Designing a minibinder for the Mth938-like domain-containing protein from Rhodospirillales

Target sequence: MADSEPRAPAAGVPQVIQSYGGGGFRVAGQRHKGSLILHPRRAEPWPVAAGSDISLESLKGLLARDNAVEMLLVGCGPRFLAPPKDIAQAVRAAGAGLEWMTTAAACRTWNLLLVDERAVIAALIAVE

Starting binder: SIAEEILSPEFIQKLLNDAKKNWKEGKGYMSKELLRIIYRVLKKFMPDNPEAIEIRKKIKKVI

This is the structural model for those sequences.
Amino acid sequence: MADSEPRAPAAGVPQVIQSYGGGGFRVAGQRHKGSLILHPRRAEPWPVAAGSDISLESLKGLLARDNAVEMLLVGCGPRFLAPPKDIAQAVRAAGAGLEWMTTAAACRTWNLLLVDERAVIAALIAVE
Amino acid sequence: SIAEEILSPEFIQKLLNDAKKNWKEGKGYMSKELLRIIYRVLKKFMPDNPEAIEIRKKIKKVI
Repeated sequence: MADSEPRAPAAGVPQVIQSYGGGGFRVAGQRHKGSLILHPRRAEPWPVAAGSDISLESLKGLLARDNAVEMLLVGCGPRFLAPPKDIAQAVRAAGAGLEWMTTAAACRTWNLLLVDERAVIAALIAVE
Repeated sequence: SIAEEILSPEFIQKLLNDAKKNWKEGKGYMSKELLRIIYRVLKKFMPDNPEAIEIRKKIKKVI
């Protein structure tokens, strides 16, 4: 009889970012290797290694009507890169706001939005 | 609490620095919604800091 469950995601703790670096994140007491997607109460891997690899395809599932996203927060890596126009247009077409910044700023912004009880989704490129 | 852990003096200083960059390159890129949140945090935790006062005034002009 093992602990048969990883932590149940839907009723889980708020996904507060405690640290970033070393190619990952520590969120709500758990370490995550690689880039990460955060919902307020769950996390999932984001298989995108670098900011230059961010594509609309890598993000469009987050904009599905079922998620009802009000703001998509993107941490694009260690240095700012402008968001591709197709991504900005798709986020606007979904009725959401887009915040696009370095990963470090995004981690601060995510925690701030979470403390203010905002319903956002973050997509964060891991940094060293 | 989580809020106290997140909203440390170092965190708030970095938030102020991020807000200062908003206008360094022209019209600013931060949304009004984000700026409103930053305004509230700076007013609560840095009410008398001269740089934070200046940034709050700039935010007020655009929100």

Every structure and binding outcome described here is a computational prediction, not a measurement.

The starting binder is the first parent, the best design so far. Its R40, in helix 3, forms a salt bridge with target D116, while its terminal I63 makes no steady contact. Is the R40K/I63V variant likely to gain or lose affinity?

Prediction: Likely neither, and the parent stays. The binder shifts on the target, but K40 keeps the salt bridge and V63 stays clear. Either positive side chain seems to suit D116.

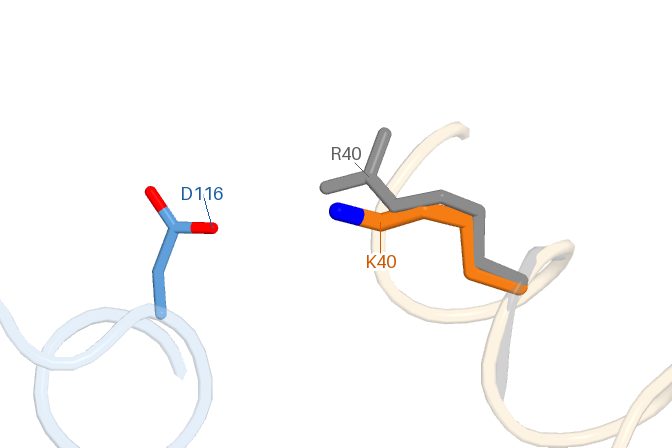
R40K beside target D116, with the old binder laid onto the new pose, the old side chain gray, the new one orange and target residues blue. These views use one predicted model apiece and draw its polar contacts as dashes; the text counts only contacts that most of the models share.

Binder A3, in helix 1, only grazes target V115. Would the A3E variant be expected to bind less well than the parent?

Prediction: No, about as well, so it is not kept. E3 packs against V115 and binder S31 gains a backbone hydrogen bond to target E99, with no evident benefit.

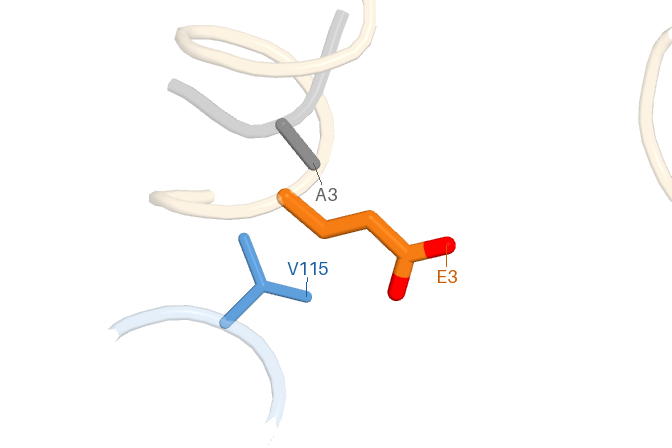
A3E beside target V115.

Binder K14, in helix 2, rests on target R108. Loop residues Y29 and M30 make no steady contact, and E33 in helix 3 packs on target M71 and pairs with R118. Is predicted binding gained or reduced with K14G/Y29I/M30I/E33K?

Prediction: Gained, and this becomes the parent. I29 packs on target P83 and forms a backbone-to-backbone hydrogen bond with W100, while K33 pairs with E70. G14 and I30 only brush R108 and E99, respectively. Anchoring the loop may help, as may removing a positive charge near R108, but no single replacement can be credited.

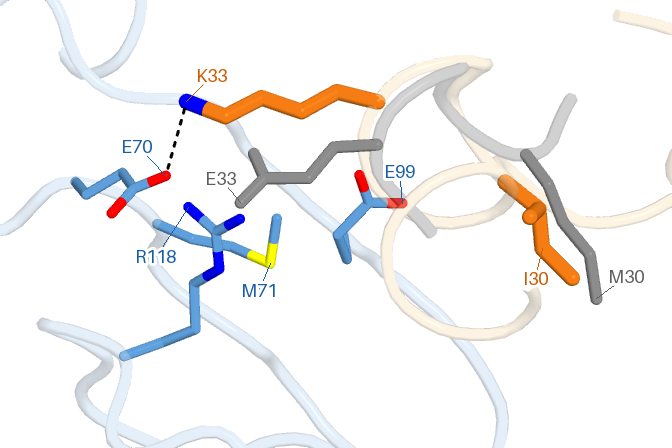
E33K and M30I with target E70, M71, E99 and R118.

Binder L15, in helix 2, lightly touches target R108 and L112. L34, in helix 3, sits against target M71, E99, T109 and L113. Does L15V/L34Y make a better binder in the model?

Prediction: No, a far worse one, with no reliable pose. Tyrosine may be too large for the space around L34, though the shorter V15 could also contribute.

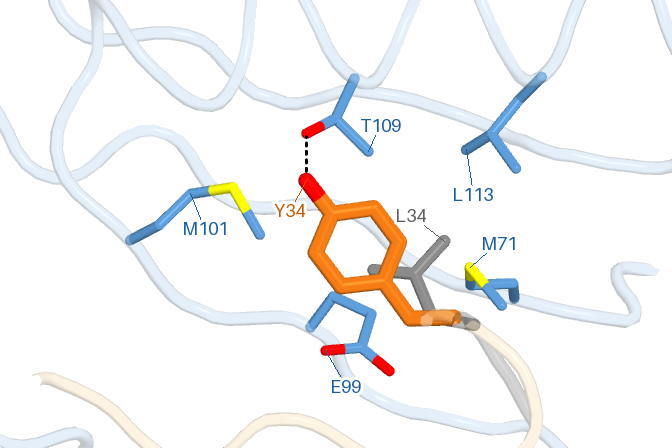
L34Y among target M71, E99, M101, T109 and L113.

Besides L15 and L34, the parent has I38 against target L112, and R40 paired with D116 but close to the like charge of R118. Assess whether L15Y/L34N/I38Y/R40N is likely to gain or lose affinity.

Prediction: Likely to lose a great deal, and the binder cannot be placed confidently. Three hydrophobic side chains become more polar and a salt-bridging charge disappears, so several causes are plausible.

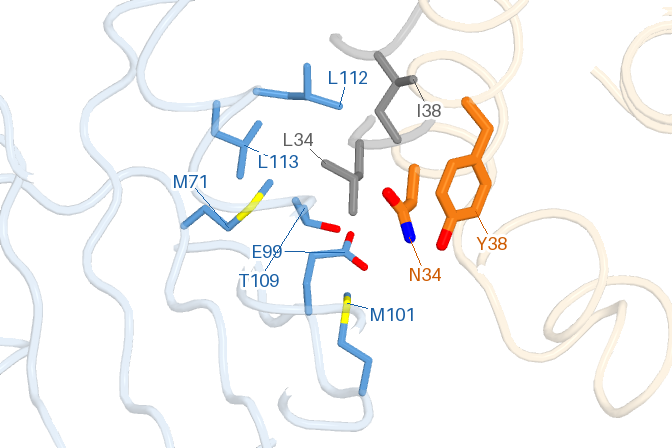
L34N and I38Y with target M71, E99, M101, T109, L112 and L113.

Binder L42, in helix 3, has no steady contact with the target. Would L42K be expected to bind less well than the parent?

Prediction: Yes, far less well, with no dependable pose. Target contacts do not explain this. The leucine may support the binder's own core, where a charge would be costly.

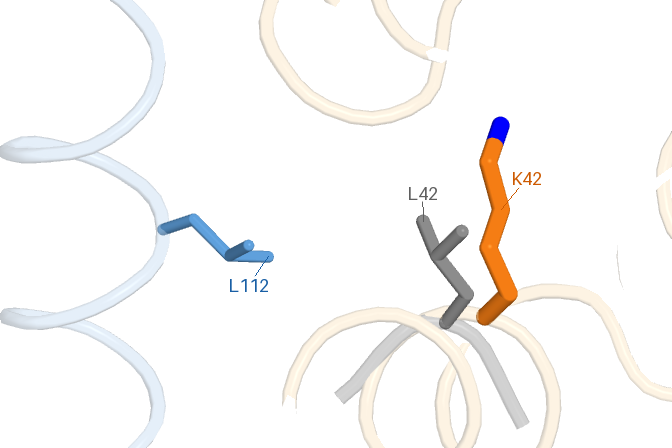
L42K with target L112.

Binder L15 skims target R108 and L112, and I38 packs on L112. Is predicted binding gained or reduced with L15I/I38F?

Prediction: Neither, and the parent stays. I15 and F38 keep the same partners, although binder I37 loses target L113 and binder V41 loses D116. Both positions seem to tolerate these hydrophobic substitutes.

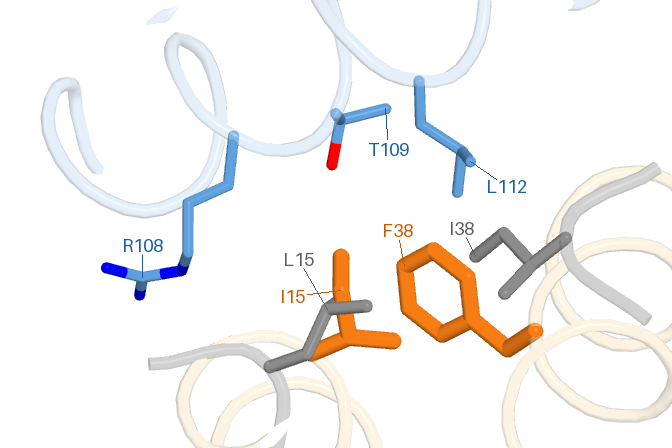
L15I and I38F with target R108, T109 and L112.

In the binder's loop, G28 brushes target F80 and W100, and I29 holds P83 and the W100 backbone. In helix 3, I38 meets target L112 and F45 meets V115. Does G28D/I29R/I38Y/F45S make a better binder in the model?

Prediction: No, a worse one. Y38 still reaches L112, but D28, R29 and S45 make no steady contact. Releasing the loop and removing the ring from V115 may together account for the decline.

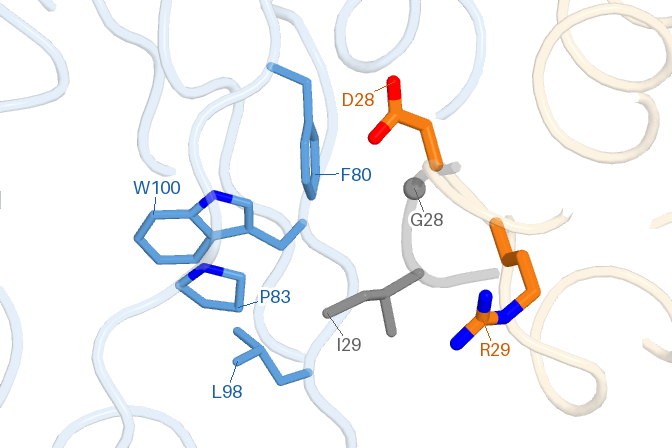
I29R and G28D with target F80, P83, L98 and W100.

Binder D18, in helix 2, packs on target A105 and forms a salt bridge with R108, while I29 ties the loop to P83 and W100. Is D18I/I29N likely to gain or lose affinity?

Prediction: Likely neither, so it is not kept. N29 leaves the target, I18 packs on R108 and L112, and the pose shifts. Binder I6 and F11 lose contacts, while binder S1, I2 and E5 reach target E117, L114 and P14, respectively. These gains may offset the losses, and neither the salt bridge nor the I29 contacts appear indispensable.

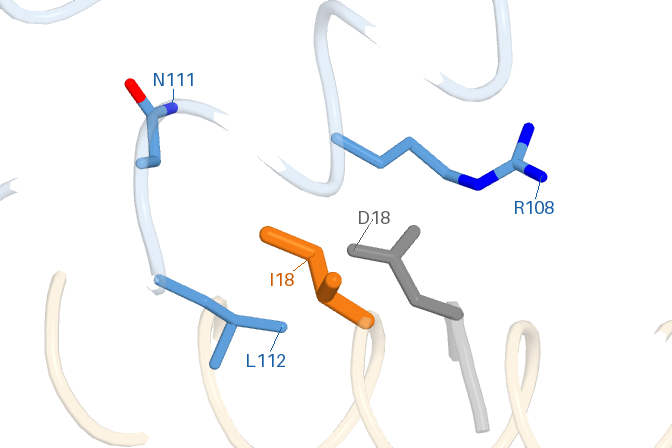
D18I with target R108, N111 and L112, the old binder laid onto the new pose.

Binder I2, in helix 1, covers target P14 and V16. L15 grazes target R108 and L112, D18 meets A105 and R108, and K33 pairs with E70. Would I2E/L15F/D18Q/K33G be expected to bind less well than the parent?

Prediction: Yes, far less well, and the pose is uncertain. The variant puts a charge at a hydrophobic contact, gives up two salt-bridging residues and places flexible glycine in a helix. Their effects cannot be separated.

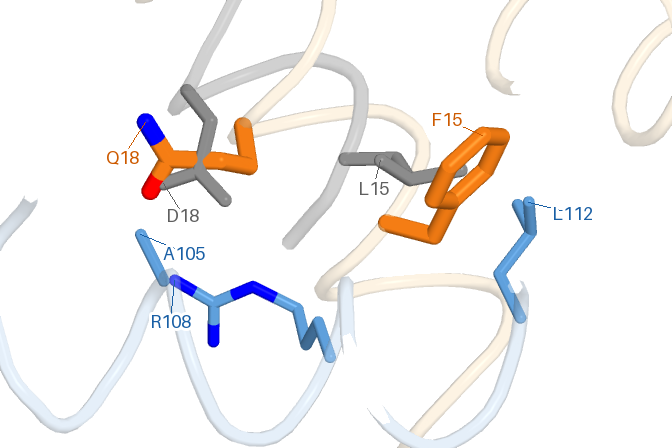
L15F and D18Q with target A105, R108 and L112, the variant laid onto the earlier pose.

Binder I6, in helix 1, lies against target V16, N111 and V115. Is predicted binding gained or reduced with I6Q?

Prediction: Reduced, with no trustworthy pose. A polar amide is probably a poor partner for the two target valines.

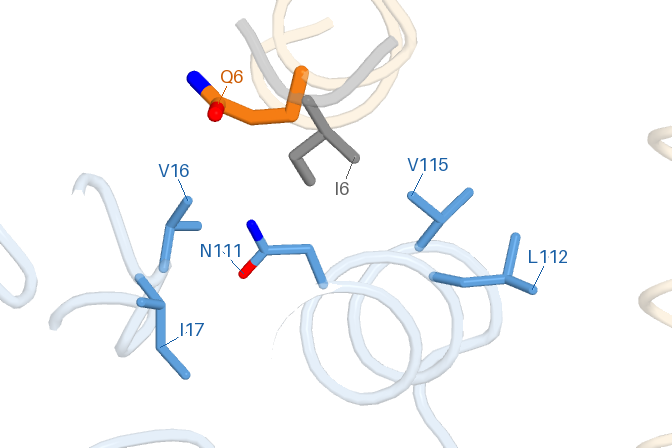
I6Q with target V16, I17, N111, L112 and V115.

Binder F11, in helix 2, packs on target R108 and L112, and L34 contacts M71, E99, T109 and L113. Does F11Y/L34I make a better binder in the model?

Prediction: No, a worse one, which cannot be positioned reliably. Both changes look conservative, but burying a hydroxyl or moving a branch closer to the backbone could upset a close fit. Either may be responsible.

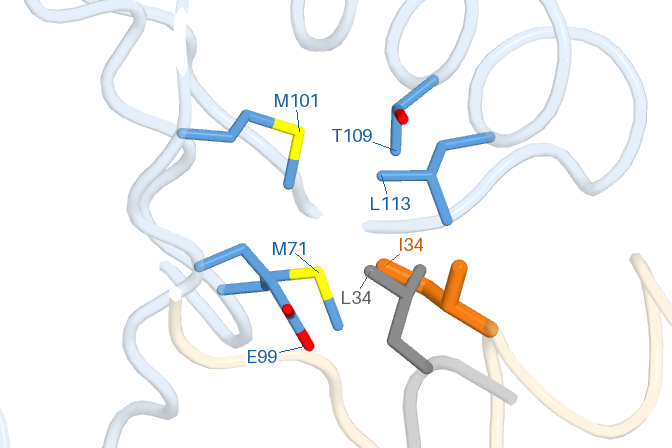
L34I among target M71, E99, M101, T109 and L113.

Binder L15 makes only slight contact with target R108 and L112. Assess whether L15D is likely to gain or lose affinity.

Prediction: Likely to lose affinity, and no clear pose emerges. Aspartate might seem to suit R108, but this position probably helps pack the binder itself. That would fit the earlier tolerance of isoleucine.

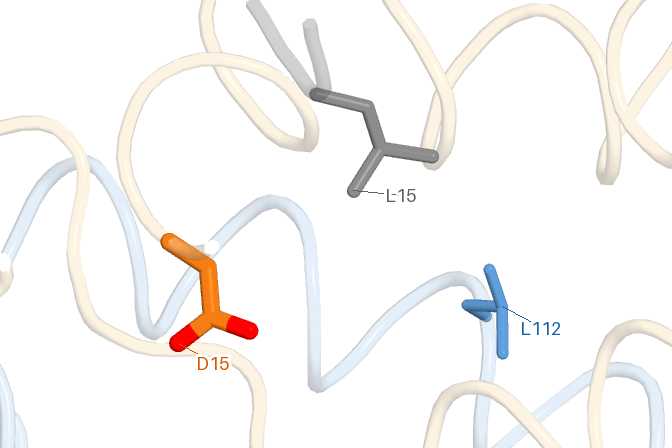
L15D with target L112, the variant laid onto the earlier pose.

Binder I6 meets target V16, N111 and V115, and loop residue S31 hydrogen-bonds to E99. In helix 3, L34 contacts target M71, E99, T109 and L113, and I37 contacts L113, D116 and R118. Would I6Q/S31I/L34H/I37R be expected to bind less well than the parent?

Prediction: Yes, far less well, without a credible pose. I6Q is already unfavorable alone. Losing the serine hydroxyl and bringing polar groups against L113 probably add to the cost.

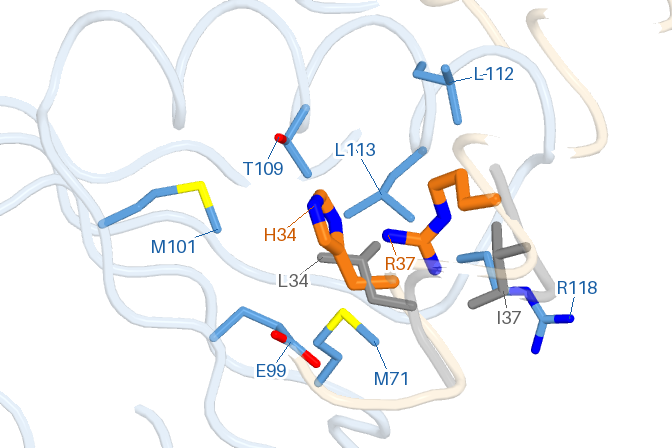
I37R and L34H with target M71, E99, M101, T109, L112, L113 and R118, the variant laid onto the earlier pose.

Binder I6 packs on target V16, N111 and V115, while L7, in the loop after helix 1, has no steady contact. Is predicted binding gained or reduced with I6V/L7F?

Prediction: Gained by a large margin, making this the parent. V6 keeps all three partners, and F7 reaches target L112 and V115. Binder I2, E5 and I29 add contacts while helix 3 loses some. The ring plausibly covers more hydrophobic surface, perhaps with valine making room, but neither replacement is tested alone.

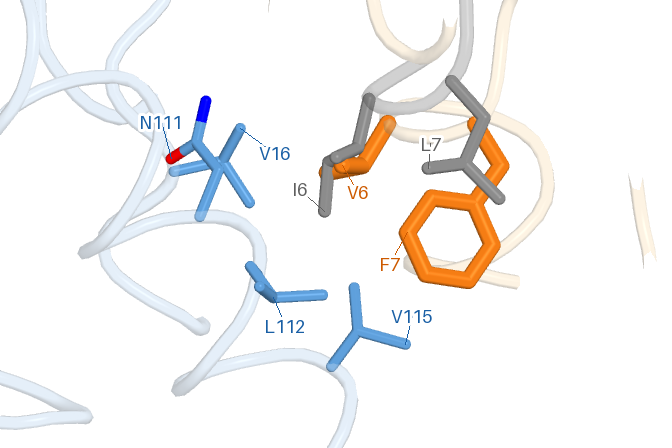
I6V and L7F with target V16, N111, L112 and V115.

Binder F7 now rests on target L112 and V115, and I37 on L112, D116 and R118. Does F7A/I37Q make a better binder in the model?

Prediction: No, a far worse one. A7 no longer reaches the target, and Q37 packs only on L113. Binder E5 loses target V16, and K33 loses its salt bridge to E70. Reduced hydrophobic coverage at either replaced position, or both, is the likely cause.

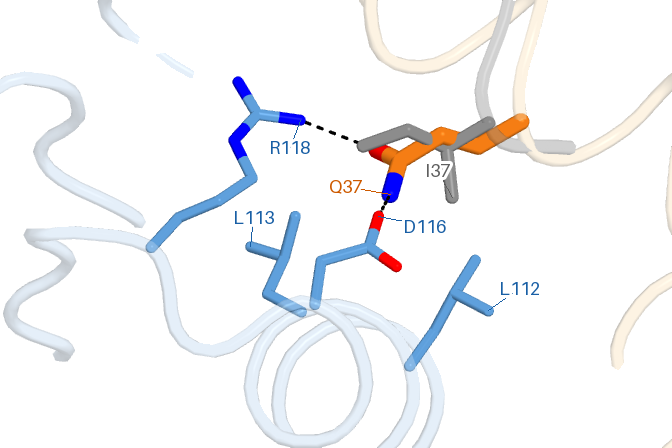
I37Q with target L112, L113, D116 and R118.

Binder I30, in the loop before helix 3, just brushes target E99 and M101. Is I30Y likely to gain or lose affinity?

Prediction: Likely to gain affinity, and it becomes the parent. Y30 packs on M101, probably because a broad ring suits methionine's flexible, sulfur-containing side chain. Binder I37 regains target L113, and I38 and V41 regain L112, although V6, F7 and F11 each lose a contact.

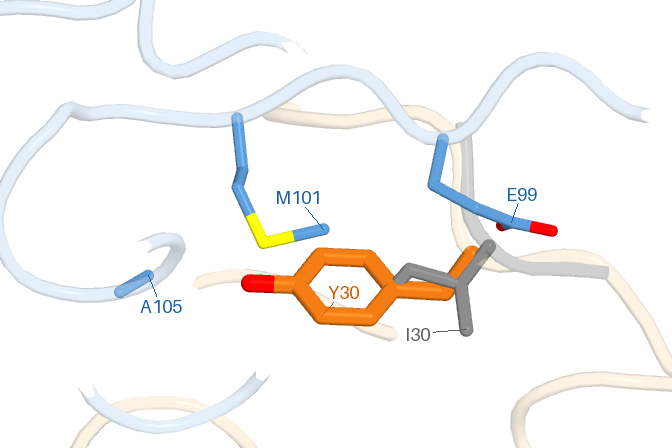
I30Y with target E99, M101 and A105.

Binder Y30 lies against target M101. Would Y30D be expected to bind less well than the parent?

Prediction: Yes, less well. D30 touches target G97 instead, and binder I29 loses P83 and W100, including the backbone hydrogen bond. A short acid cannot cover the methionine and may be repelled by target E99.

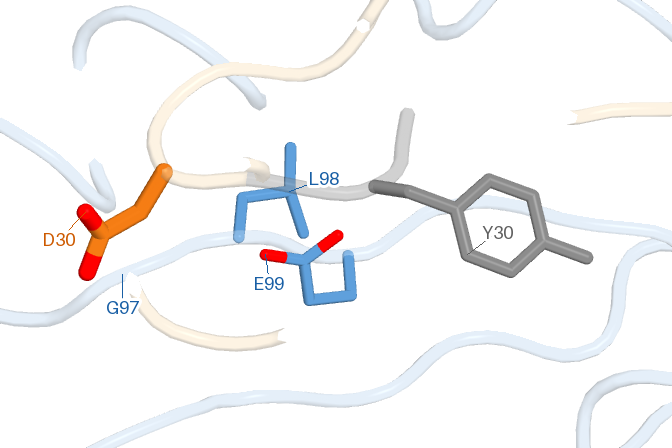
Y30D with target G97, L98 and E99, the old binder laid onto the new pose.

Binder I2 packs on target P14, V16 and V115. Is predicted binding gained or reduced with I2L?

Prediction: Neither, and the parent stays. L2 keeps those partners and adds target L114, while binder E5 loses V16. Either hydrophobic isomer seems to fit.

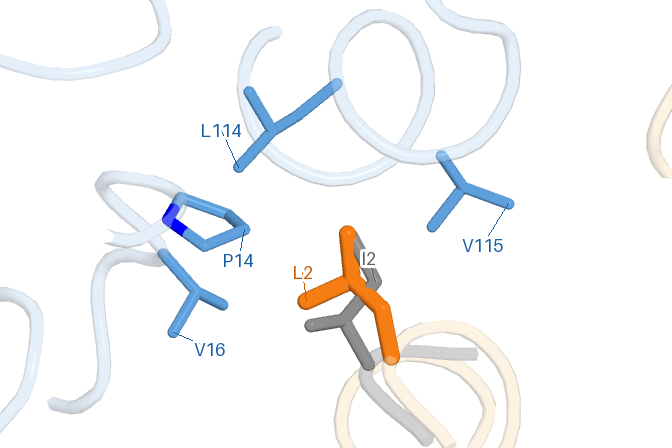
I2L with target P14, V16, L114 and V115.

The best design overall carries I6V/L7F/K14G/Y29I/M30Y/E33K. It has a confidently modelled interface and is predicted to bind far better than the starting binder.

Final binder: SIAEEVFSPEFIQGLLNDAKKNWKEGKGIYSKKLLRIIYRVLKKFMPDNPEAIEIRKKIKKVI

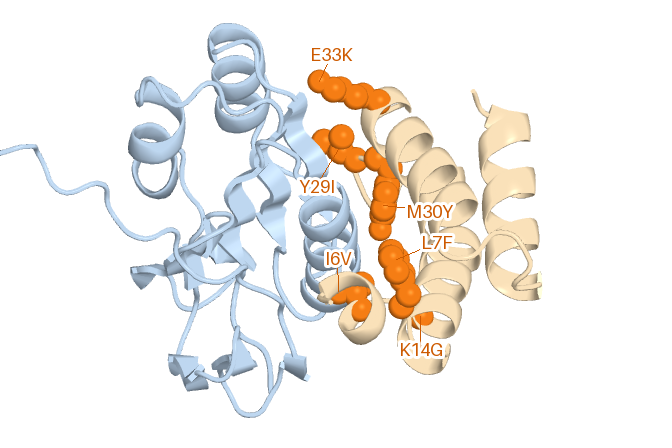
The final complex, with the target pale blue, the binder pale orange and side chains that differ from the start shown as orange spheres.

The predictions favor hydrophobic coverage of the target helix bearing L112, L113 and V115, and of nearby P14 and V16. Binder position 2 takes isoleucine or leucine, and valine at 6 works well with phenylalanine at 7. Binder F11, L34, I37, I38, V41 and F45 complete this surface. Position 38 appears to accept phenylalanine, whereas every variant that changes L34 fares worse, though always alongside other replacements.

Along the target strand from L98 to M101, the predictions favor an aromatic ring at binder position 30, flanked by I29 bonding to the W100 backbone and S31 bonding to E99. Salt bridges from binder D18 to target R108 and binder K33 to target E70 accompany the best design, but neither is shown to be essential. The clearest replacements to avoid are glutamine at binder position 6, aspartate at 15 or 30, and lysine at 42. Positions 15 and 42 are best kept hydrophobic even though they scarcely meet the target.